# Fitting a helical minibinder to an acidic archaeal surface

An acidic protein surface poses an awkward chemical problem. Its carboxylates are well hydrated, and a binder has to compensate for the water it displaces from them. The site considered here, on the archaeal flagellin N-terminal-like domain protein of Haloquadratum walsbyi, mixes many such groups with a few basic residues and some exposed hydrophobic side chains.

Target sequence: MSGTAVLTSMAGCATIRDFTSDVALEEVNVFNMVDRQIKGSIEVVAPAGDIVIERTFELEHEQDQNIADVFGVTGEYVVNVELINTEIAGTSQAIKTVSIDDTNEQRIGAVLNTTQASEPIVIRVGTTPKDFLEVGN

The starting design, a minibinder of 69 residues in two helices: SYLLKQLLKELKIQFKRLPIIRSNIRFLEKQPDESPEIEEALKKLRAKRRRTKNTIRELIREIKEVMAQ

The predicted pose of the binder on its target:
Amino acid sequence: MSGTAVLTSMAGCATIRDFTSDVALEEVNVFNMVDRQIKGSIEVVAPAGDIVIERTFELEHEQDQNIADVFGVTGEYVVNVELINTEIAGTSQAIKTVSIDDTNEQRIGAVLNTTQASEPIVIRVGTTPKDFLEVGN
Amino acid sequence: SYLLKQLLKELKIQFKRLPIIRSNIRFLEKQPDESPEIEEALKKLRAKRRRTKNTIRELIREIKEVMAQ
Repeated sequence: MSGTAVLTSMAGCATIRDFTSDVALEEVNVFNMVDRQIKGSIEVVAPAGDIVIERTFELEHEQDQNIADVFGVTGEYVVNVELINTEIAGTSQAIKTVSIDDTNEQRIGAVLNTTQASEPIVIRVGTTPKDFLEVGN
Repeated sequence: SYLLKQLLKELKIQFKRLPIIRSNIRFLEKQPDESPEIEEALKKLRAKRRRTKNTIRELIREIKEVMAQ
């Protein structure tokens, strides 16, 4: 049985919504690839200026935090990642403006890493986990 | 490997979404009227179905690549 409900207005239009969170795309993701626990926060600001995410995270090595149903519109999103009481290679914050052109497929990934990375906090747009977690040599 | 774990997790999500998208398309296709609102919704859902299929294909390719390492 489908978990999707269709709402019909008195004006006669069908509206389709996906109401199950376990089938929604994980649209904003934080991955801790540092070999210790990292605490921090992530804030995402939508193109109109609304804060759509304001979360803290506490991640062990190879743990991730995922947030679904974030992107309401296409446009430029501002992502701010701050670490709490710690640094990764002298870095405790990254802020990046990213473009979301397709709210149905694109994701933001923030990766915390010390190994072989020139940027300890990398924020990028992708569609699969490989776009975030594959580190070039 | 962590990357493989994440790829498999994403593949599971995409496989769960595809039947929901198909069900929504079938529902709208049964409507007797071809209102502009229904046609726009169908267009968006068919594009979402196509993109979901493409993402599944890409994930399978990436999983095979990681497993061959």

Each variant was made from the parent sequence, meaning the best design up to that point, and compared with it. All structures and outcomes described here are computational predictions that have not been checked by experiment. Substitutions always refer to the binder, and target residues are identified as such.

## 1. E10S

Binder E10, in the first helix, formed a salt bridge with target R107 and rested against target P129. Replacing it with serine increased predicted affinity, and E10S was carried forward.

S10 kept the proline contact but gave up the bridge. The binder shifted, losing some polar contacts at Y2 and K9, while its R17 paired with target E27 and moved close to target R107. The smaller side chain may have allowed a better overall fit.

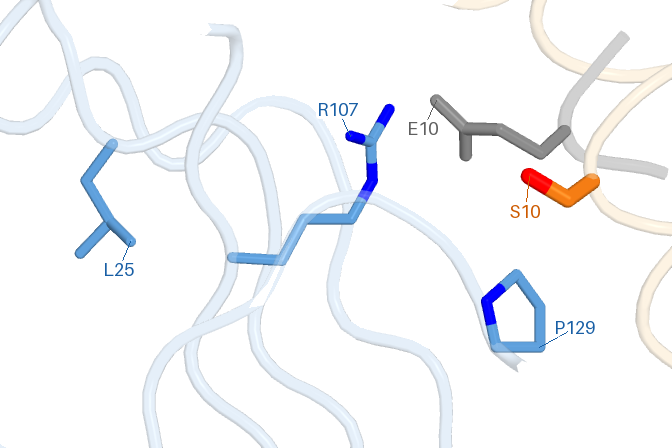
E10S with the old side chain in gray, the new one in orange, and target L25, R107 and P129 in blue. Only one of the repeated predictions is pictured each time, with dashes for its possible hydrogen bonds; the description keeps to bonds found in a majority of the models.

## 2. L3F/K9E/L28R

In the first helix, L3 nestled among target P129, K130, L133 and E134, K9 paired with target D64, and L28 touched target M10. Predicted binding was sharply reduced, and the variant was dropped.

It could not be placed reliably on the target. Glutamate at position 9 would plausibly repel the aspartate, and phenylalanine might crowd the leucine's niche, but the effects could not be separated.

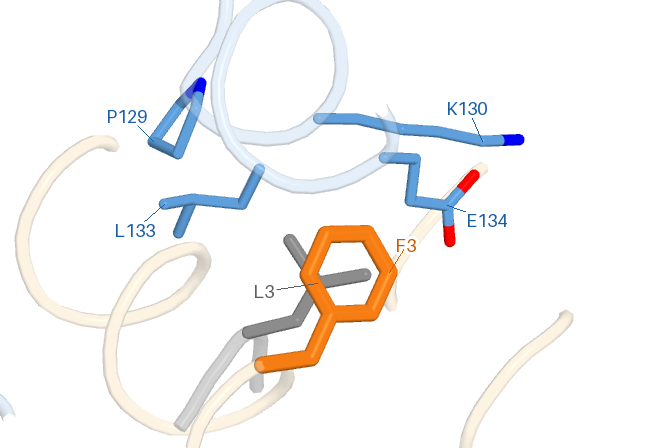
L3F with target P129, K130, L133 and E134, the variant superimposed on the earlier design's pose.

## 3. Q14K/K48D/T55H

Binder Q14 grazed target E27, E105 and R107. In the second helix, K48 lightly touched target E26 and E105, and T55 hydrogen-bonded to target E105. The combination was predicted to be strongly deleterious and was not kept.

No dependable binding mode emerged. An aspartate facing two glutamates is one possible cause, and a bulky histidine in place of a compact hydrogen-bond donor is another.

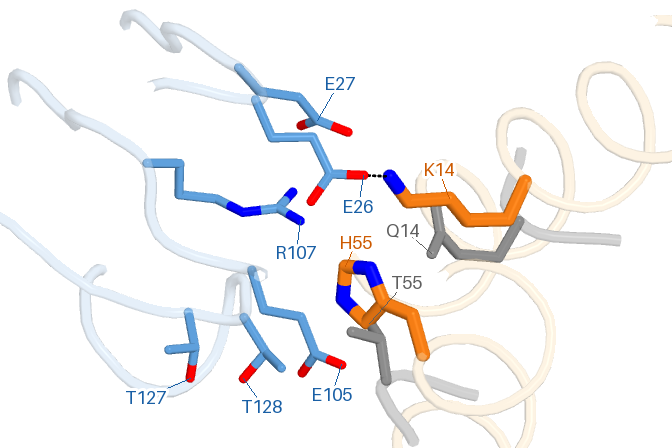
T55H and Q14K with target E26, E27, E105, R107, T127 and T128.

## 4. E62A

Binder E62, late in the second helix, lay against target T128 and K130 and hydrogen-bonded to the threonine. With alanine there, predicted affinity decreased steeply, so the glutamate stayed.

A62 still touched target K130, but neither it nor binder E58 contacted target T128. This single substitution suggests that reaching the threonine mattered, through hydrogen bonding, packing or both.

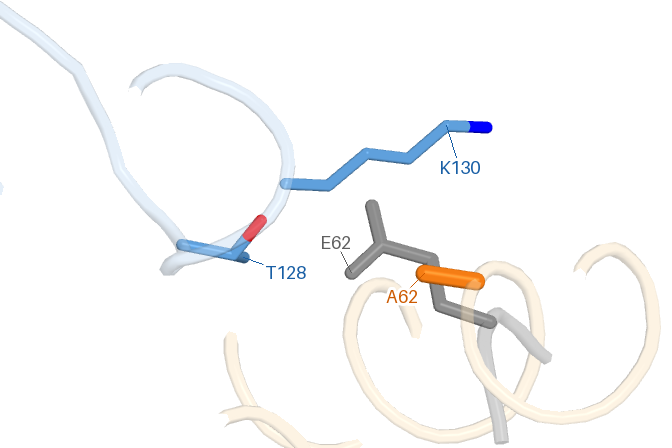
E62A with target T128 and K130.

## 5. L3F/K44R/R51K

Binder L3 occupied its niche beside target P129 and L133. On the second helix, K44 bonded to the backbone of target T20 and S21 and paired with target D22, while R51 leaned on target N104. These substitutions were predicted to impair binding severely and were discarded.

The binder adopted a different pose, in which none of the new residues held a stable contact. Both variants containing L3F had now fared badly, which casts suspicion on the larger ring without isolating it.

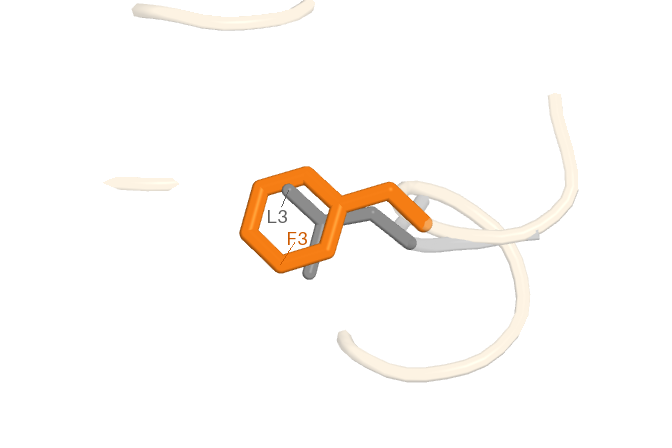
L3F, with the old binder superimposed on the new pose and no target residue near enough to draw.

## 6. R17L/R51Q/E58L

Binder R17 formed a salt bridge with target E27 while sitting near the positive target R107. R51 touched target N104, and E58 touched target T128. A large decrease in predicted affinity left the parent sequence in place.

The modelled complex was too uncertain to assign contacts. Removing two arginines probably weakened attraction to the acidic surface, and leucine could not replace the salt bridge.

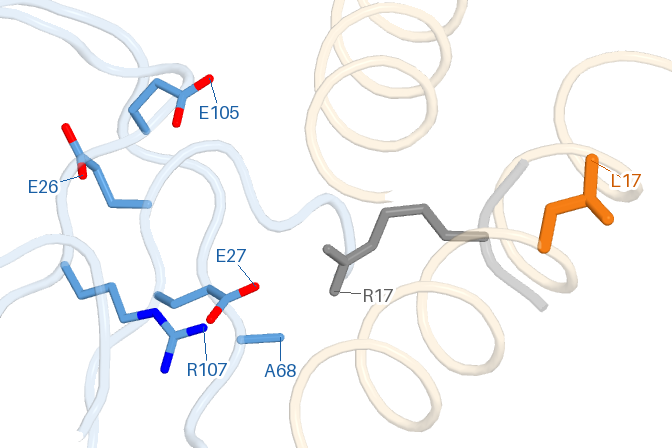
R17L with target E26, E27, A68, E105 and R107.

## 7. N24K/K44N/M67E

Binder N24 rested on target F19, K44 engaged target T20, S21 and D22, and M67 had no lasting contact. Predicted binding was greatly reduced, and the variant was set aside.

In a shifted pose, K24 paired with target D22, touched target F19 and V23, and bonded to the phenylalanine's backbone. N44 and E67 held no stable contacts, and R17 lost its bridge to target E27. The losses at positions 17 and 44 may have outweighed the new interactions.

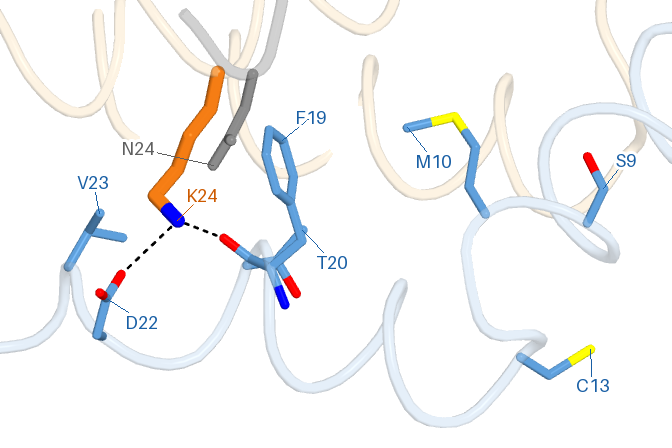
N24K with target S9, M10, C13, F19, T20, D22 and V23.

## 8. K48E/R51E/E65A

Along the second helix, K48 brushed target E26 and E105, R51 met target N104, and E65 paired with target K130. This set was predicted to be highly deleterious and was rejected.

No convincing pose was found. Turning two positive side chains negative beside an acidic patch likely introduced repulsion, and alanine could not maintain the bridge to the lysine.

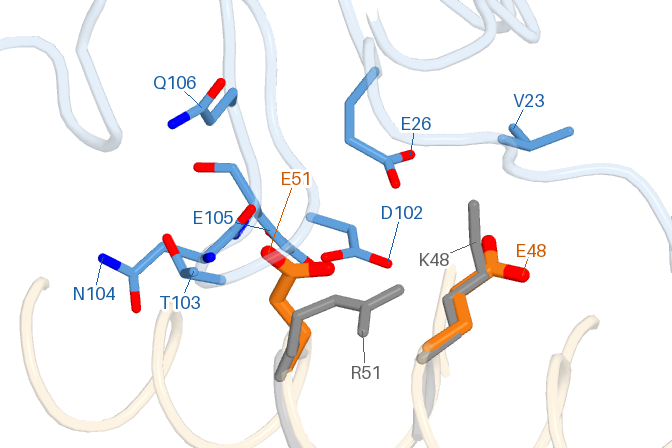
R51E and K48E with target V23, E26, D102, T103, N104, E105 and Q106, the variant overlaid on the earlier design's pose.

## 9. Y2F/Q6M/N24K

Binder Y2 lay against target F31, M33, E62 and L133. Q6 contacted target F31, P129 and L133 and hydrogen-bonded to target D64, while N24 touched target F19. Predicted binding was improved, and this variant became the parent sequence.

F2 kept the tyrosine's neighbours and added target Q63. M6 traded the hydrogen bond for packing against the same residues. K24 stayed on target F19, now joined by binder F27 and L28. Less polar side chains at positions 2 and 6 plausibly suited the hydrophobic patch, although no single substitution can be credited.

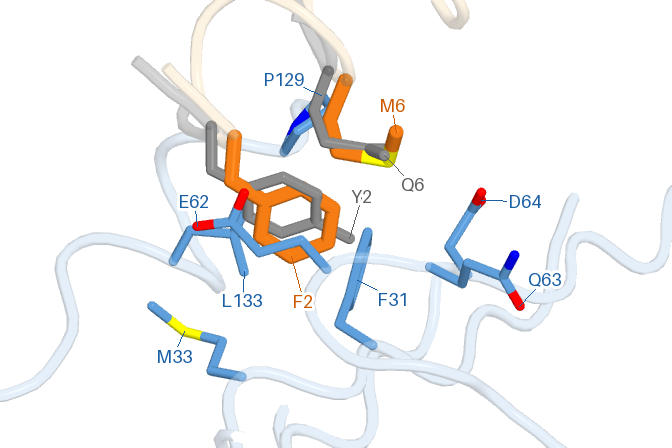
Y2F and Q6M with target F31, M33, E62, Q63, D64, P129 and L133.

## 10. R17E

Binder R17 now bridged both target E26 and E27, still close to target R107. Reversing its charge was predicted to impair binding greatly, and arginine was retained.

The variant had no well-defined pose. Glutamate might in principle have paired with target R107, but the two acidic neighbours apparently dominated this spot.

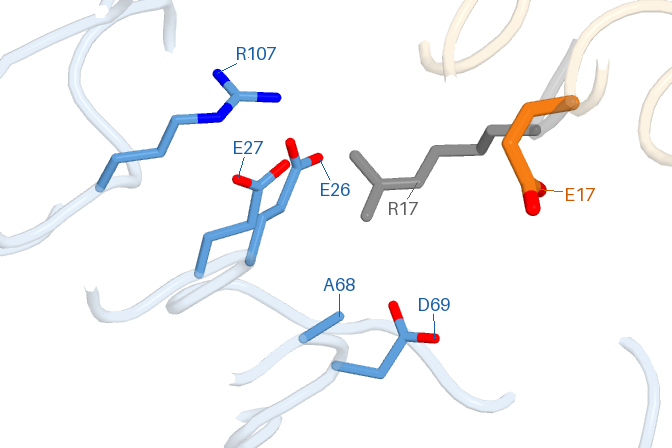
R17E with target E26, E27, A68, D69 and R107, the variant superimposed on the earlier design's pose.

## 11. I13K/R51K/E65Q

Binder I13 only skimmed target E27 and N66. R51 hydrogen-bonded to the backbone of target D102, and E65 formed a salt bridge with target K130. Predicted affinity increased, and all three substitutions entered the parent sequence.

K13 made a salt bridge with target E27 and a hydrogen bond with target N66. K51 kept the backbone bond and also touched target N104, while Q65 hydrogen-bonded to target K130. Better polar pairing and a more positive net charge may both have helped, though the individual contributions remain unresolved.

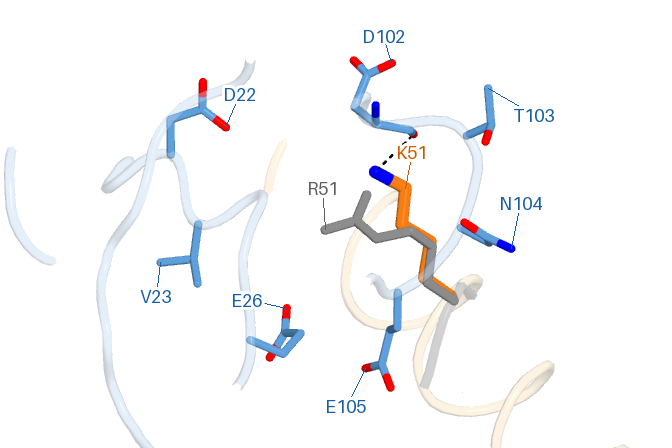
R51K with target D22, V23, E26, D102, T103, N104 and E105.

## 12. E62M

Binder E62 still hydrogen-bonded to target T128 and lay along target K130, close to the negative target D131. Methionine strongly reduced predicted binding and was not adopted.

M62 touched both target T128 and K130 but lacked the hydrogen bond. Elsewhere, Q14 lost its bonds to target E105 and R107, and K51 left target N104. Together with E62A, this suggests that packing alone could not replace the carboxylate's polar interactions.

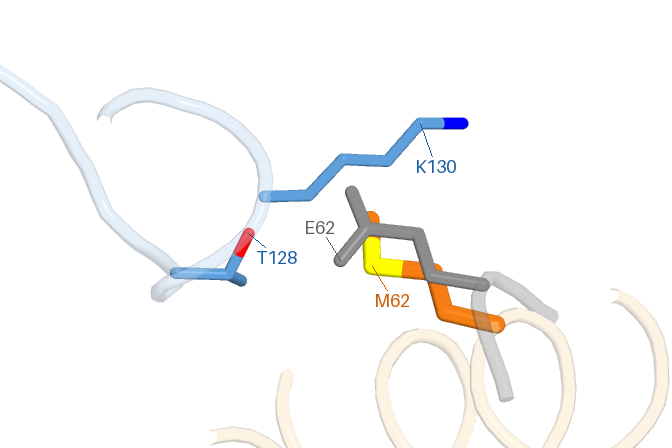
E62M with target T128 and K130.

## 13. R17W

In this parent sequence, R17 paired with target E27 near target R107. With tryptophan in its place, predicted affinity decreased markedly, and the variant was dropped.

W17 settled against target V23 and A24 and bonded to the alanine's backbone. The binder shifted, with K13 switching from target E27 to E26 and L3 losing target P129. The added packing apparently could not make up for losing both bridges to target E27.

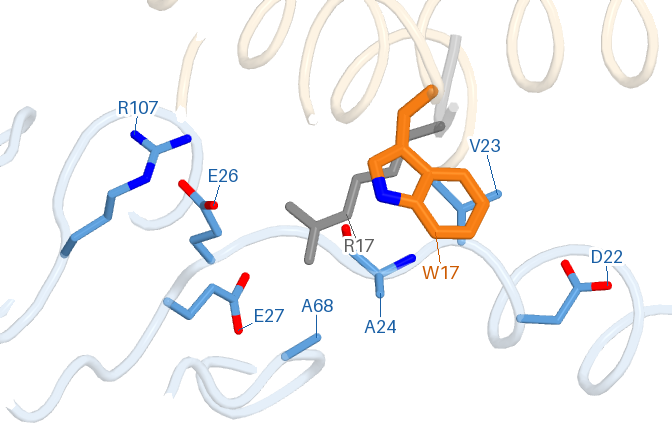
R17W with target D22, V23, A24, E26, E27, A68 and R107.

## 14. T52V

Binder T52, in the second helix, hydrogen-bonded to target E105. Valine, similar in shape but lacking the hydroxyl, was predicted to be neutral, and threonine was kept.

V52 made only glancing contact with that glutamate. Binder R17 gained a salt bridge to it, while Q14 lost its bond to target R107. The threonine's hydrogen bond was perhaps dispensable, or offset by the new pairing.

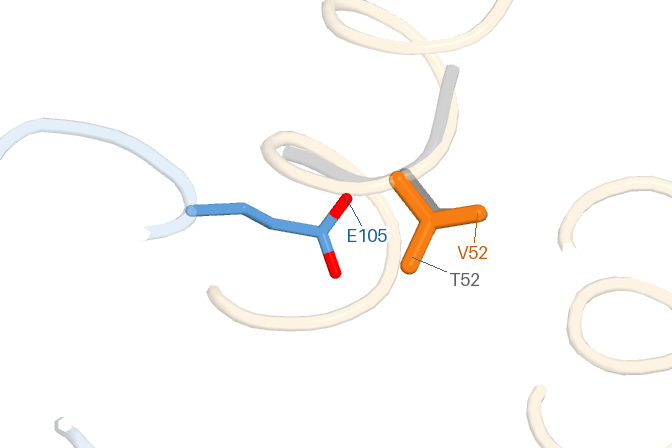
T52V with target E105.

## 15. L7W/P32L/K51T

Binder L7 sat against target P129, the loop residue P32 grazed target T4, and K51 engaged target N104 and the backbone of target D102. Predicted binding was reduced by a wide margin, so none of the substitutions was kept.

The binder's placement became uncertain. Tryptophan may have been too large, threonine too short to reach the backbone, or the loop altered without its proline.

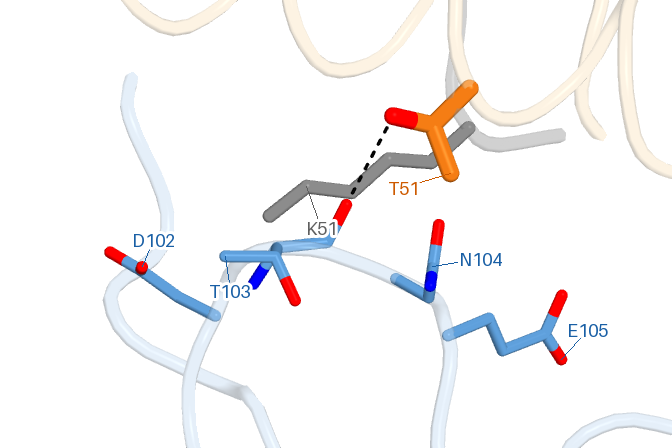
K51T with target D102, T103, N104 and E105.

## 16. E58L

Binder E58 touched target T128 and lay near the like-charged target D131. Leucine left predicted binding essentially unchanged, and the parent sequence stood.

L58 preserved the threonine contact, so a charge seemed unnecessary here. In hindsight, the loss in variant 6 more likely came from replacing one or both arginines, though that parent sequence was different.

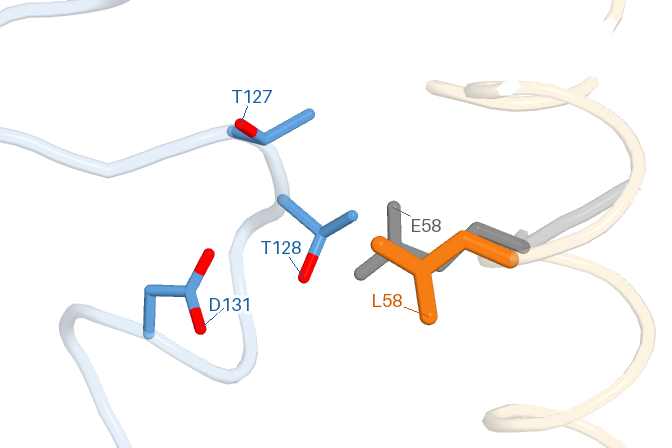
E58L with target T127, T128 and D131.

## 17. F2Y/K9R/Q65N

Binder F2 contacted target F31, M33, E62, Q63 and L133, K9 paired with target D64, and Q65 bonded to target K130. Although chemically conservative, the substitutions were predicted to be strongly deleterious together and were discarded.

Y2 gained a hydrogen bond to target D64 but lost target F31 and Q63. R9 kept the salt bridge, whereas the shorter N65 had no persistent contact. Poorer aromatic packing and insufficient reach are both plausible causes.

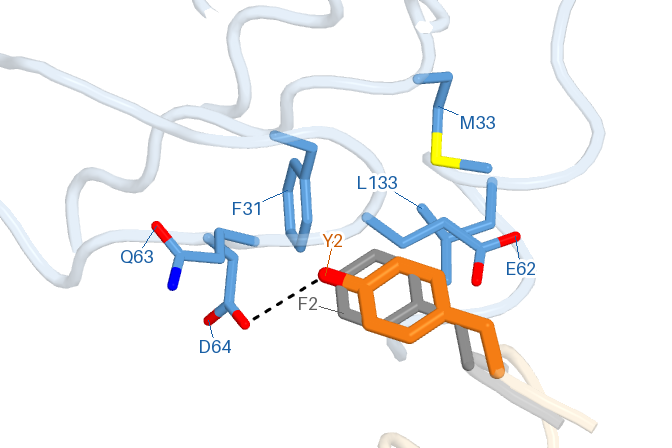
F2Y with target F31, M33, E62, Q63, D64 and L133.

## 18. F27V/L28A/E62R

Binder F27 had no stable target contact, L28 rested on target F19, and binder E62 engaged target T128 and K130. Predicted affinity decreased drastically, and the parent sequence was retained.

No reliable complex was obtained. Arginine beside target K130 could be repulsive, consistent with the earlier losses on replacing this glutamate, but trimming two hydrophobic residues may also have contributed.

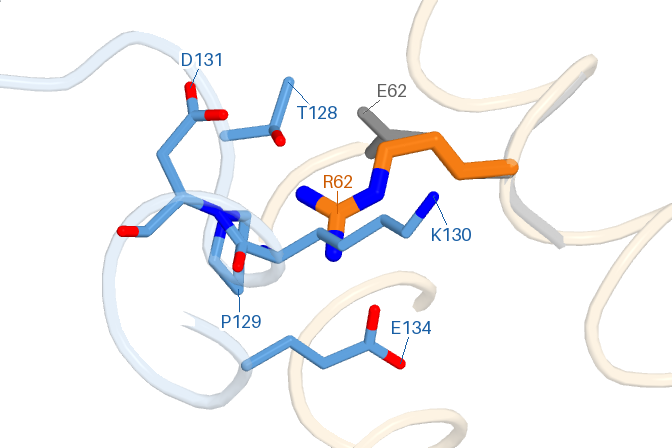
E62R with target T128, P129, K130, D131 and E134, the variant overlaid on the earlier design's pose.

## What this target wants from a binder

The best design was variant 11, which carried Y2F/Q6M/E10S/I13K/N24K/R51K/E65Q relative to the start. Its predicted binding was greatly improved overall, and its interface was modelled with confidence.

Final sequence: SFLLKMLLKSLKKQFKRLPIIRSKIRFLEKQPDESPEIEEALKKLRAKRRKTKNTIRELIREIKQVMAQ

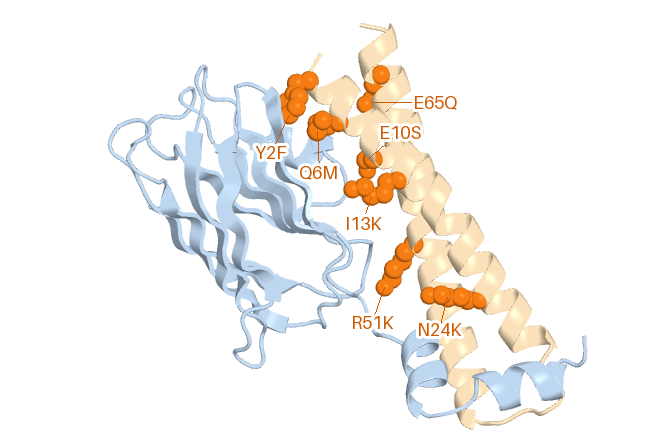
The whole final complex, with the target in pale blue, the binder in pale orange, and side chains that differ from the start as orange spheres.

The predictions favor a hydrophobic start to the first helix, with binder F2, L3, M6 and L7 covering the patch around target F31, M33, P129 and L133, followed by a small serine at position 10. They also favor positive side chains facing the target's acids: K9 at target D64, K13 and R17 at target E27, and K48 at target E26. The evidence is most direct for S10 and R17, since the others changed only in combination.

On the second helix, the clearest preference is for glutamate at position 62, hydrogen-bonded to target T128 beside target K130. The favored design also has polar side chains long enough to reach the backbone of target D102 from position 51 and target K130 from position 65. Positions 52 and 58 tolerated valine and leucine, respectively.

The predictions argue against placing acids opposite target E26, E27 or E105, and more tentatively against bulky aromatics at binder positions 3 and 7. They also disfavor trading the polar interactions of binder R17 or E62 for hydrophobic contact, even though each sits near a like charge on the target.